Biochemist: How does the starting minibinder sit on its target, a Knr4/Smi1-like domain-containing protein from Mycobacteriaceae?

The target is: MDAVGSEAAARLAGLGTVAIGRGLTDDEFVRIEHEFGFEFADDHRAFLAAGLPVGGTWPNWRDDARRTLATRLRLPVDGILFAVEWRQFWHDAWGPRPARMKDALRSASYQLARVPQMVPVYSHHYLPAGRGACGHPVLSIYQADIEPAGADLLDYVDRQFAPGPTPRRSAAPTVEFWSDLSVPTGRPRA

The starting binder is: MKKEEKKRKTKLAETAIYISLFLDNLSSSSSSSSSRIEIMKKIVSLSDDDDVREWLLYQIERREK

Backbone model:
């Protein structure tokens, strides 16, 4: 049982402001991971095993429709593709942007097929997938606007749901690709 | 980012989630293309926020392909 995930779950439950159902079982994790083709990070898995938050924009991994969860899983990539088409977004590491929009979208789609899968925690806040992963930042991802939402899952729960100010903490490790896009809001992209 | 701007960004991000999920619900039915177009026109005509309108149009276009 991962300590960060278990502590985050206990912290959320202790606040008493979120409806929390029984945690996901091992069989449920196997079904979800097989159906959607990813593995939860160890801390995210421990968080969901301890209790399943429901309501609002909590993904309900037990009861939400497959299409609903698939859409949530695609939103980070869909948001980048939207930004390529509607916000002149182009990632520096992708090389020169193709001149024609359909070529730019095709190239971007190829690159985005190879980035880490981001898995929704709550709302537009994500952790990377991957068995064995732990302690990555929770990232706020809205189209090409990406920024840390918590240094880890426990810090995220405190920042997002606990009353009062939360001390700033720096994230380390980063998330491949997604953390590279974390820049101050309002700065135009070339 | 200022506190008010972060609140606005949060609302936009949550709205984008709900729009995408709403459209998935419509596309899972046997409803006609004209029914979806009428709903899209109503949503676009009621939205004053360019980000909401453009995201909606993008999501409709993606689902038509």
């Amino acid at each position: 049982m991962d300590a960060v995930g278990s502590e985050a779950a206990a912290r959320l439950a202790g606040l008493g402001t979120v409806a929390i159902g029984r945690g996901l079982t091992d069989d449920e994790f196997v079904r979800i991971e097989h159906e959607f083709g990813f593995e939860f990070a160890d801390d995210h898995r421990a968080f969901l095993a301890a209790g399943l938050p429901v309501g609002g924009t909590w993904p309900n991994w037990r009861d939400d429709a497959r299409r609903t969860l698939a859409t949530r899983l695609r939103l980070p990539v869909d948001g980048i593709l939207f930004a390529v088409e509607w916000r002149q977004f182009w990632h520096d590491a992708w090389g020169p942007r193709p001149a024609r929009m359909k070529d730019a979208l095709r190239s971007a789609s190829y690159q985005l097929a190879r980035v880490p899968q981001m898995v929704p925690v709550y709302s537009h806040h994500y952790l990377p997938a991957g068995r064995g992963a732990c302690g990555h930042p929770v990232l706020s991802i809205y189209q090409a606007d990406i920024e840390p939402a918590g240094a880890d899952l426990l810090d995220y729960v405190d920042r997002q749901f606990a009353p009062g100010p939360t001390p700033r903490r720096s994230a380390a490790p980063t998330v491949e690709f997604w953390s590279d896009l974390s820049v101050p809001t309002g700065r135009p992209r070339a | 980012m200022k506190k008010e701007e972060k609140k606005r960004k949060t609302k936009l991000a949550e709205t984008a989630i709900y729009i995408s999920l709403f459209l998935d619900n419509l596309s899972s039915s046997s409803s006609s293309s004209s029914s979806r177009i009428e709903i899209m026109k109503k949503i676009v005509s009621l939205s004053d926020d360019d980000d909401v309108r453009e995201w909606l149009l993008y999501q409709i276009e993606r689902r038509e392909k």

Structural biologist: Binder helix 1 runs from target D145, which pairs with binder K9, past target Y142 and H124 to L75 and T71. On helix 3, binder W55 and Y58 lie against the target helix bearing F82, while binder D51 and E54 pair with target R87. Every structure and binding effect here is computed by a prediction model, and none is measured.

Biochemist: What happens with binder K to L at position 6 and E to R at position 54?

Structural biologist: Predicted affinity falls. Either residue at position 6 only grazes target E147. Binder R54 still rests against target F82 and W86, but the salt bridge to target R87 becomes a meeting of positive charges, the likely cost.

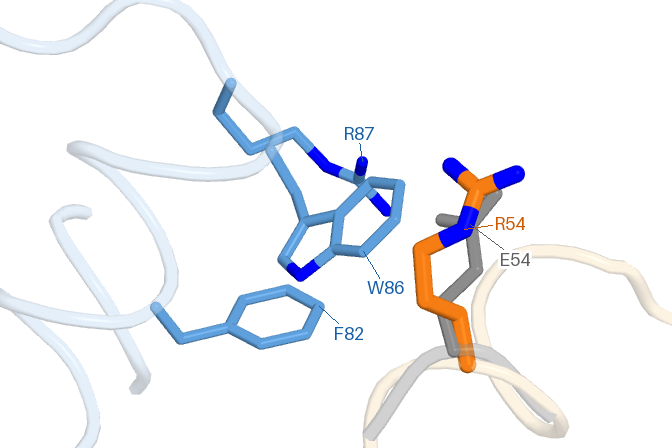
E to R at position 54, with the old side chain gray, the new one orange, and target F82, W86 and R87 blue. Here and below, any dashes link polar atoms that lie close in one sampled model; a bond that most other predictions lack is treated as absent in the text.

Biochemist: And E to F at position 54 with E to D at position 61?

Structural biologist: The modelled interface deteriorates. Binder F54 touches target F82 but gives up W86 and the R87 salt bridge. Binder D61 withdraws from the like-charged target E85, which apparently does not compensate.

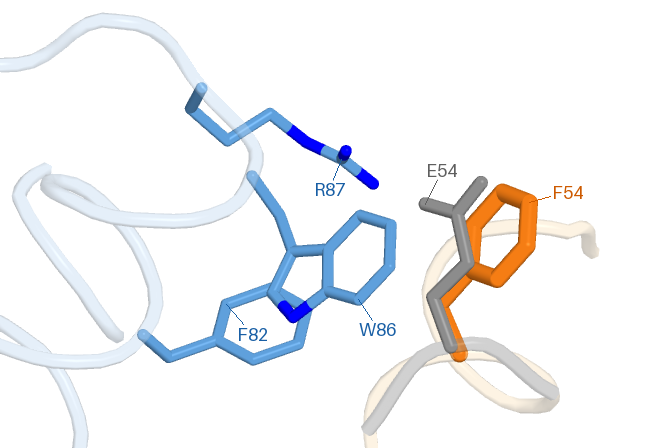
E to F at position 54, beside target F82, W86 and R87.

Biochemist: What about K to R at position 9 and Y to L at position 18?

Structural biologist: This variant is predicted to bind more tightly and becomes the reference, the design that receives further edits. Binder R9 keeps the salt bridge to target D145, adds one to E147, hydrogen-bonds to S140 and the D145 backbone, and leans on Y142. Binder L18 loses touch with target T57. Arginine's broad guanidinium group plausibly explains the gain, though the edits are not separated.

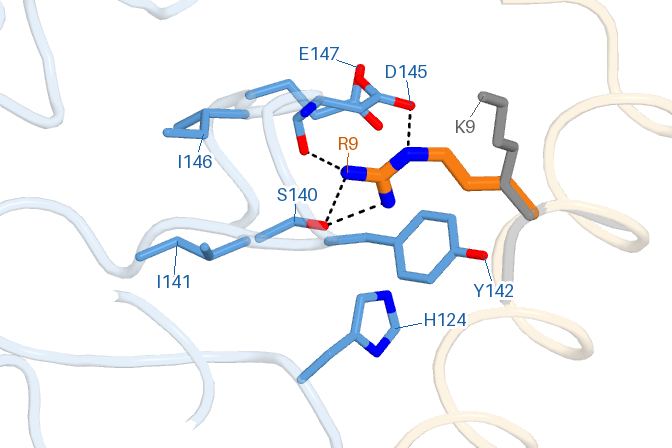
K to R at position 9, among target S140, Y142, D145 and E147.

Biochemist: How about A to E at position 13, Q to K at position 59 and R to Y at position 62?

Structural biologist: Predicted affinity falls sharply, and no reliable binding arrangement emerges. Binder A13 sits against target H124 and Y142, where a carboxylate may be hard to accommodate. The other edits alter charge near target D78, so the cause stays uncertain.

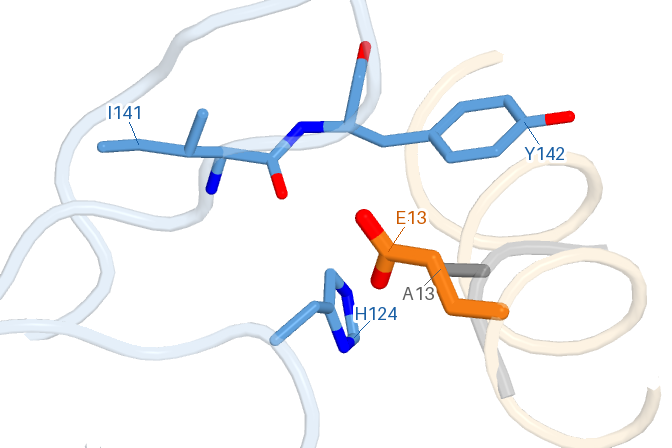
A to E at position 13, laid onto the reference pose near target H124 and Y142.

Biochemist: Suppose we take I to V at position 17, S to A at position 20 and Y to N at position 58?

Structural biologist: That is inferior by the score. Binder V17 retains target H124 but loses L75 and S123, although binder A20 picks up L75. Binder N58 keeps target F82 without L81 or W86. The smaller side chains at 17 and 58 probably cover too little nonpolar surface.

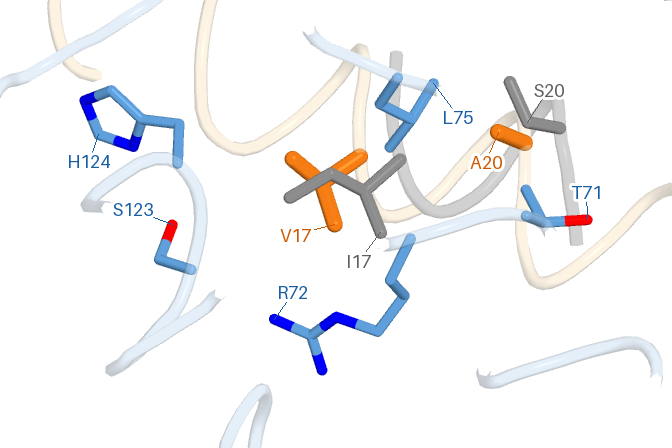
I to V at position 17 and S to A at position 20, near target L75, S123 and H124.

Biochemist: And A to M at position 13, S to L at position 20 and S to Y at position 27?

Structural biologist: Together they are expected to reduce affinity. Binder M13 still meets target H124 and Y142, but binder T10 and L12 lose those contacts, suggesting crowding. Binder L20 reaches target L75, while binder Y27 trades a hydrogen bond with target R67 for packing.

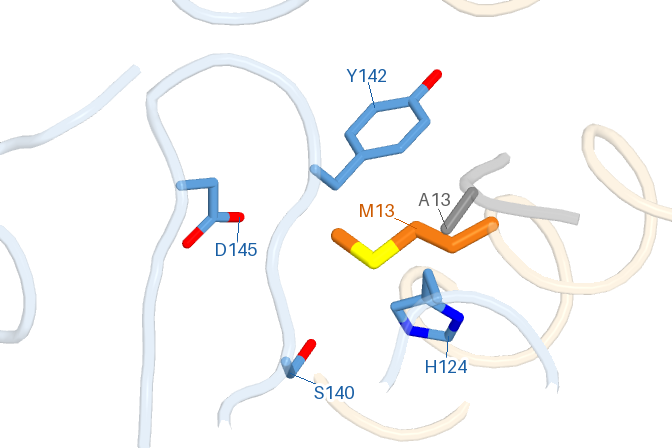
A to M at position 13, beside target H124 and Y142.

Biochemist: What comes of W to F at position 55 and R to Y at position 63?

Structural biologist: The variant is far inferior by the score and cannot be placed with confidence. In the reference, binder W55 spans target L75, D78, G79, F82 and Q143, whereas binder R63 only brushes target T71. A smaller ring may fill that site less well, but either edit could contribute.

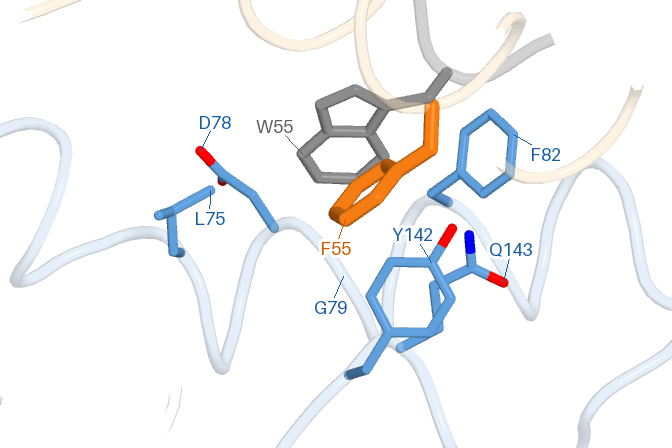
W to F at position 55, among target L75, D78, F82 and Q143.

Biochemist: What about T to Q at position 10 and A to G at position 13?

Structural biologist: It is predicted to bind more weakly. Both positions loosen against target H124, and binder G13 also scarcely reaches target Y142. Glycine removes a contacting methyl group and tends to destabilize helices, making it the likelier cause.

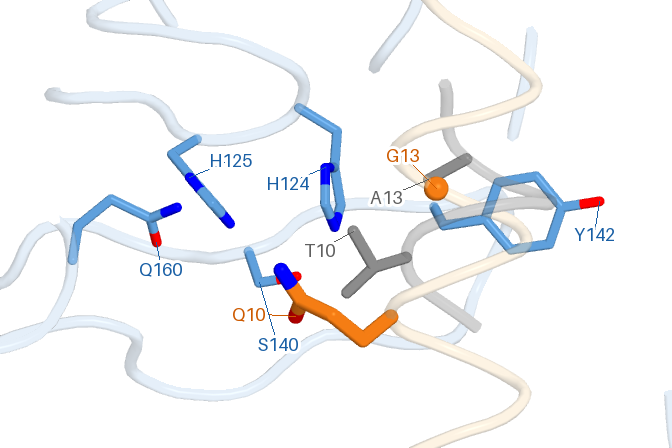
T to Q at position 10 and A to G at position 13, near target H124 and Y142.

Biochemist: And M to A at position 1 with L to E at position 12?

Structural biologist: Predicted affinity falls steeply, leaving no dependable pose. Binder M1 has no lasting target contact, but binder L12 lies against target Y142. A charge beside that ring may be costly to shield from water.

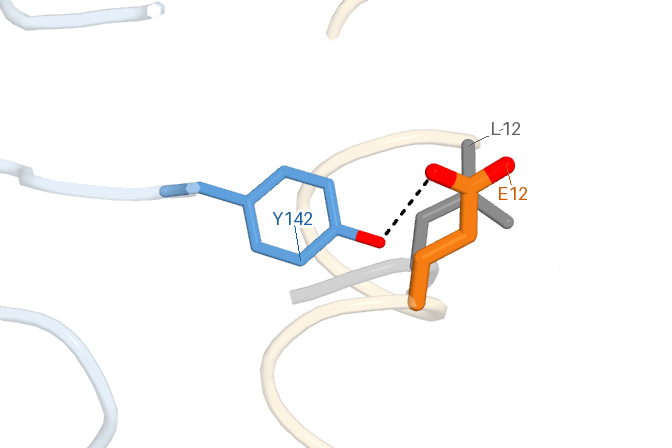
L to E at position 12, beside target Y142.

Biochemist: How do L to W at position 57 and Y to L at position 58 fare?

Structural biologist: The modelled interface deteriorates severely, and the binder's placement becomes uncertain. In the reference, binder L57 touches target W86, and binder Y58 covers target L81, F82 and W86. Shifting the aromatic bulk one position around the helix may spoil that fit.

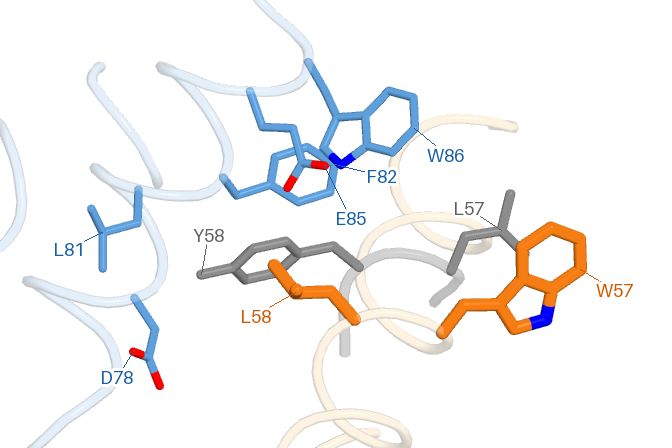
L to W at position 57 and Y to L at position 58, near target L81, F82 and W86.

Biochemist: What of E to K at position 14 and Q to M at position 59?

Structural biologist: They are expected to reduce affinity greatly, with no trustworthy complex predicted. Binder E14 and Q59 only skim target S123 and D78, respectively, so the contacts do not explain this result.

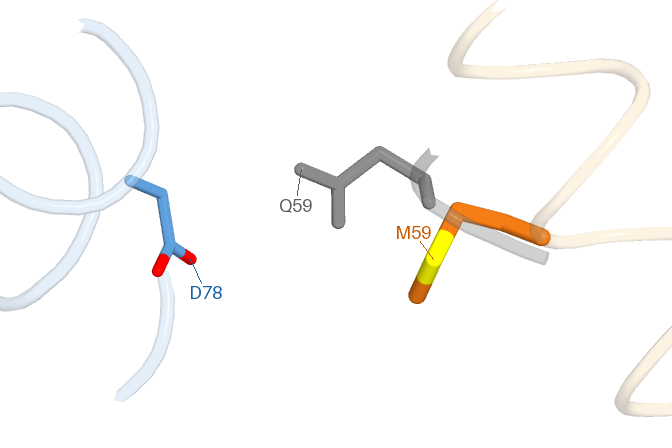
Q to M at position 59, laid onto the reference pose beside target D78.

Biochemist: And I to L at position 17 with Y to M at position 58?

Structural biologist: This is far inferior by the score, and its docking is unresolved. Binder I17 fits against target L75, S123 and H124 in the reference. Leucine branches differently, and methionine removes the ring facing target F82, so shape may matter beyond hydrophobicity at either site.

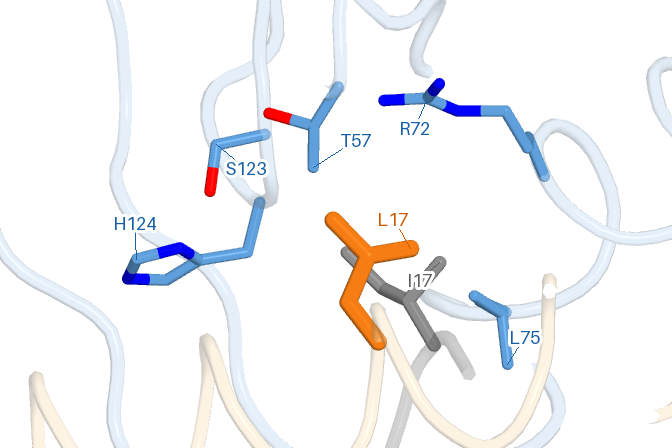
I to L at position 17, among target L75, S123 and H124.

Biochemist: What about L to Q at position 12, D to N at position 24 and Y to W at position 58?

Structural biologist: Predicted affinity rises, and all three edits enter the reference. Binder Q12 preserves the contact with target Y142. Binder N24 gives up hydrogen bonds to target R67 and T71 and settles against T68. Binder W58 keeps target L81 and F82, exchanges W86 for D78, and hydrogen-bonds to E85. An indole offers both a wide face and an NH donor, a plausible advantage, though its contribution is not isolated.

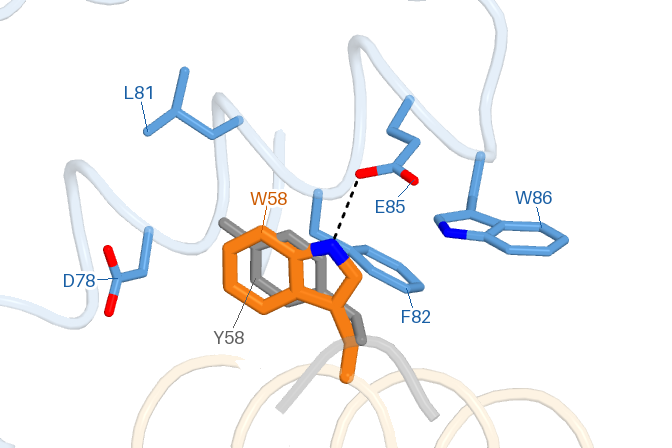
Y to W at position 58, among target D78, L81, F82 and E85.

Biochemist: Suppose we take L to V at position 18, L to N at position 26 and D to T at position 51?

Structural biologist: That variant is predicted to bind much more weakly. Binder D51 has a salt bridge to target R87 and hydrogen bonds to Y142 and Q143, and threonine loses them all, probably the main cost. Binder V18 also drops the target T57 contact that L18 makes in this reference. Position 26 stays off the interface.

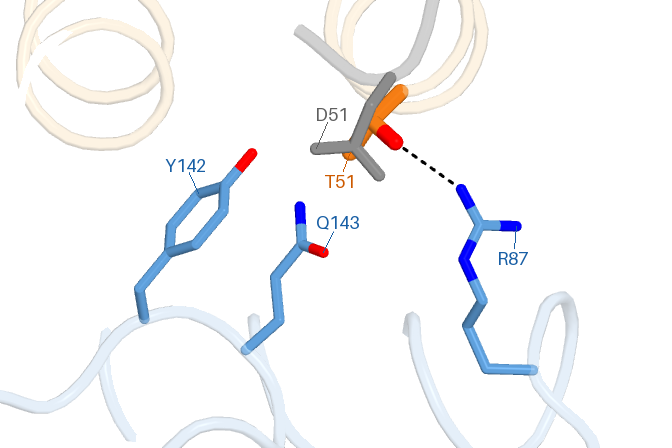
D to T at position 51, beside target R87, Y142 and Q143.

Biochemist: And E to A at position 54 with W to F at position 55?

Structural biologist: Predicted affinity falls. Binder A54 touches target F82 but cannot pair with R87, and the bridge from binder R62 to target D78 disappears. Binder F55 keeps the same neighbours as tryptophan, so phenylalanine can occupy this site. Lost charge pairing, a looser fit, or both may be responsible.

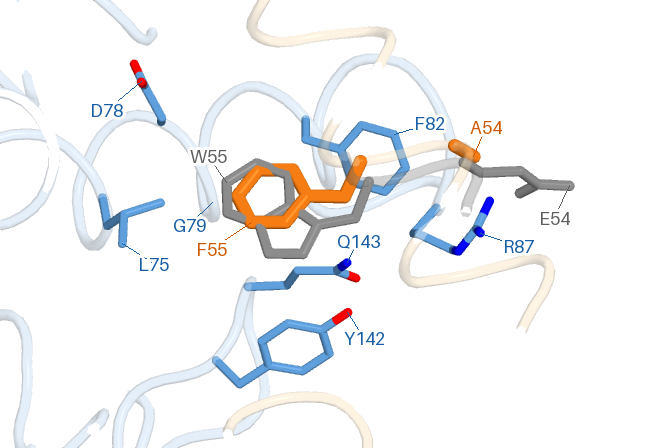
E to A at position 54 and W to F at position 55, near target L75, F82 and R87.

Biochemist: How about A to Y at position 13 and E to Q at position 54?

Structural biologist: The modelled interface deteriorates greatly. Binder Y13 adds a hydrogen bond to target D145, but binder R9 and Q12 lose target Y142, as though displaced by the ring. Binder Q54 touches target F82 and W86 and hydrogen-bonds to R87, without the salt bridge.

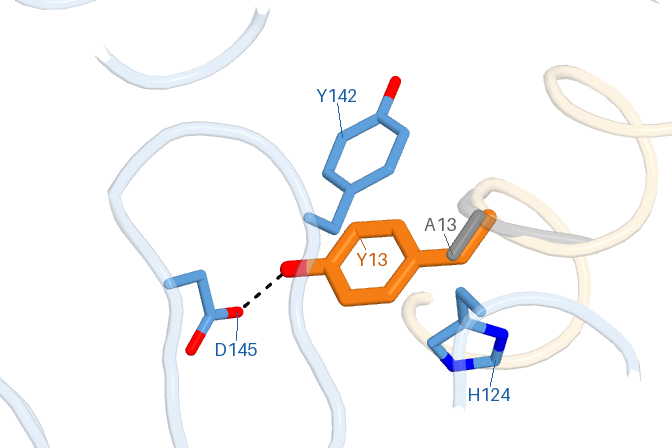
A to Y at position 13, among target H124, Y142 and D145.

Biochemist: What happens with T to Q at position 10 and S to L at position 27?

Structural biologist: Predicted affinity is essentially unchanged, so the reference stays. Binder Q10 hydrogen-bonds to target H124, S140 and E147, and binder L27 meets target R67. The extra contacts bring no evident gain, perhaps because the hydrogen bonds merely replace those to water.

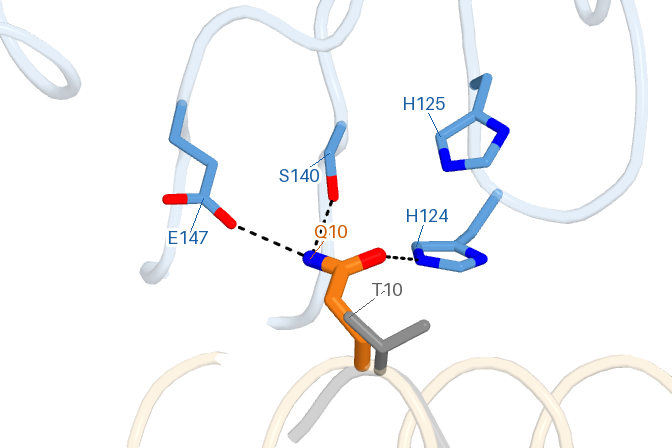
T to Q at position 10, near target H124, S140 and E147.

Biochemist: And R to F at position 9 with Q to K at position 12?

Structural biologist: They are expected to reduce affinity sharply, and no convincing pose remains. Phenylalanine cannot reproduce the salt bridge from binder R9 to target D145, while lysine brings a charge beside target Y142. Either could be the cause.

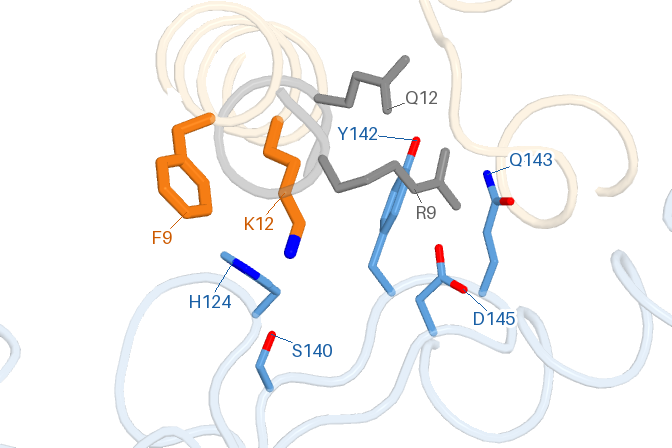
R to F at position 9 and Q to K at position 12, laid onto the reference pose near target Y142 and D145.

Biochemist: Which design is best overall?

Structural biologist: The current reference, which is far superior to the start by the score and has a confidently predicted interface. It carries K to R at position 9, L to Q at position 12, Y to L at position 18, D to N at position 24 and Y to W at position 58.

Its sequence is: MKKEEKKRRTKQAETAILISLFLNNLSSSSSSSSSRIEIMKKIVSLSDDDDVREWLLWQIERREK

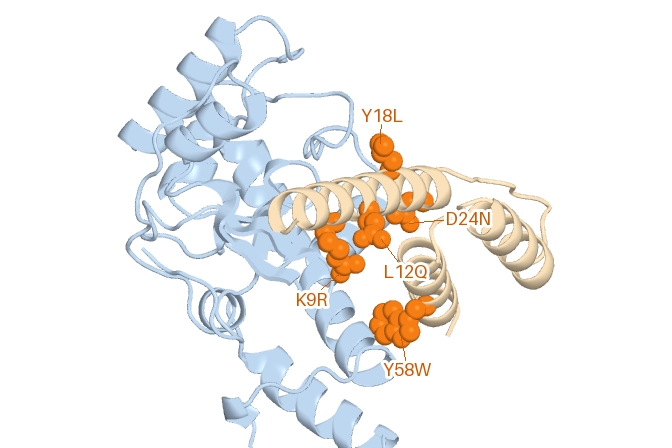
The whole final complex, with the target pale blue, the binder pale orange, and side chains that differ from the start as orange spheres.

Biochemist: So what does this target want from a binder?

Structural biologist: Because the edits come in groups, individual preferences are inferences. On helix 3, the predictions favor tryptophans at 55 and 58, covering the target surface around L75, L81 and F82, with binder W58 donating a hydrogen bond to target E85. They also favor acids at 51 and 54 facing target R87, while binder R62 pairs with target D78.

On helix 1, they favor arginine at 9 by target D145, an uncharged residue at 12 against target Y142, alanine at 13 against target H124 and Y142, and isoleucine at 17 by target S123. They disfavor variants that put a charge at 12, use glycine or a larger side chain at 13, shrink the aromatics at 55 and 58, or remove the acids facing target R87.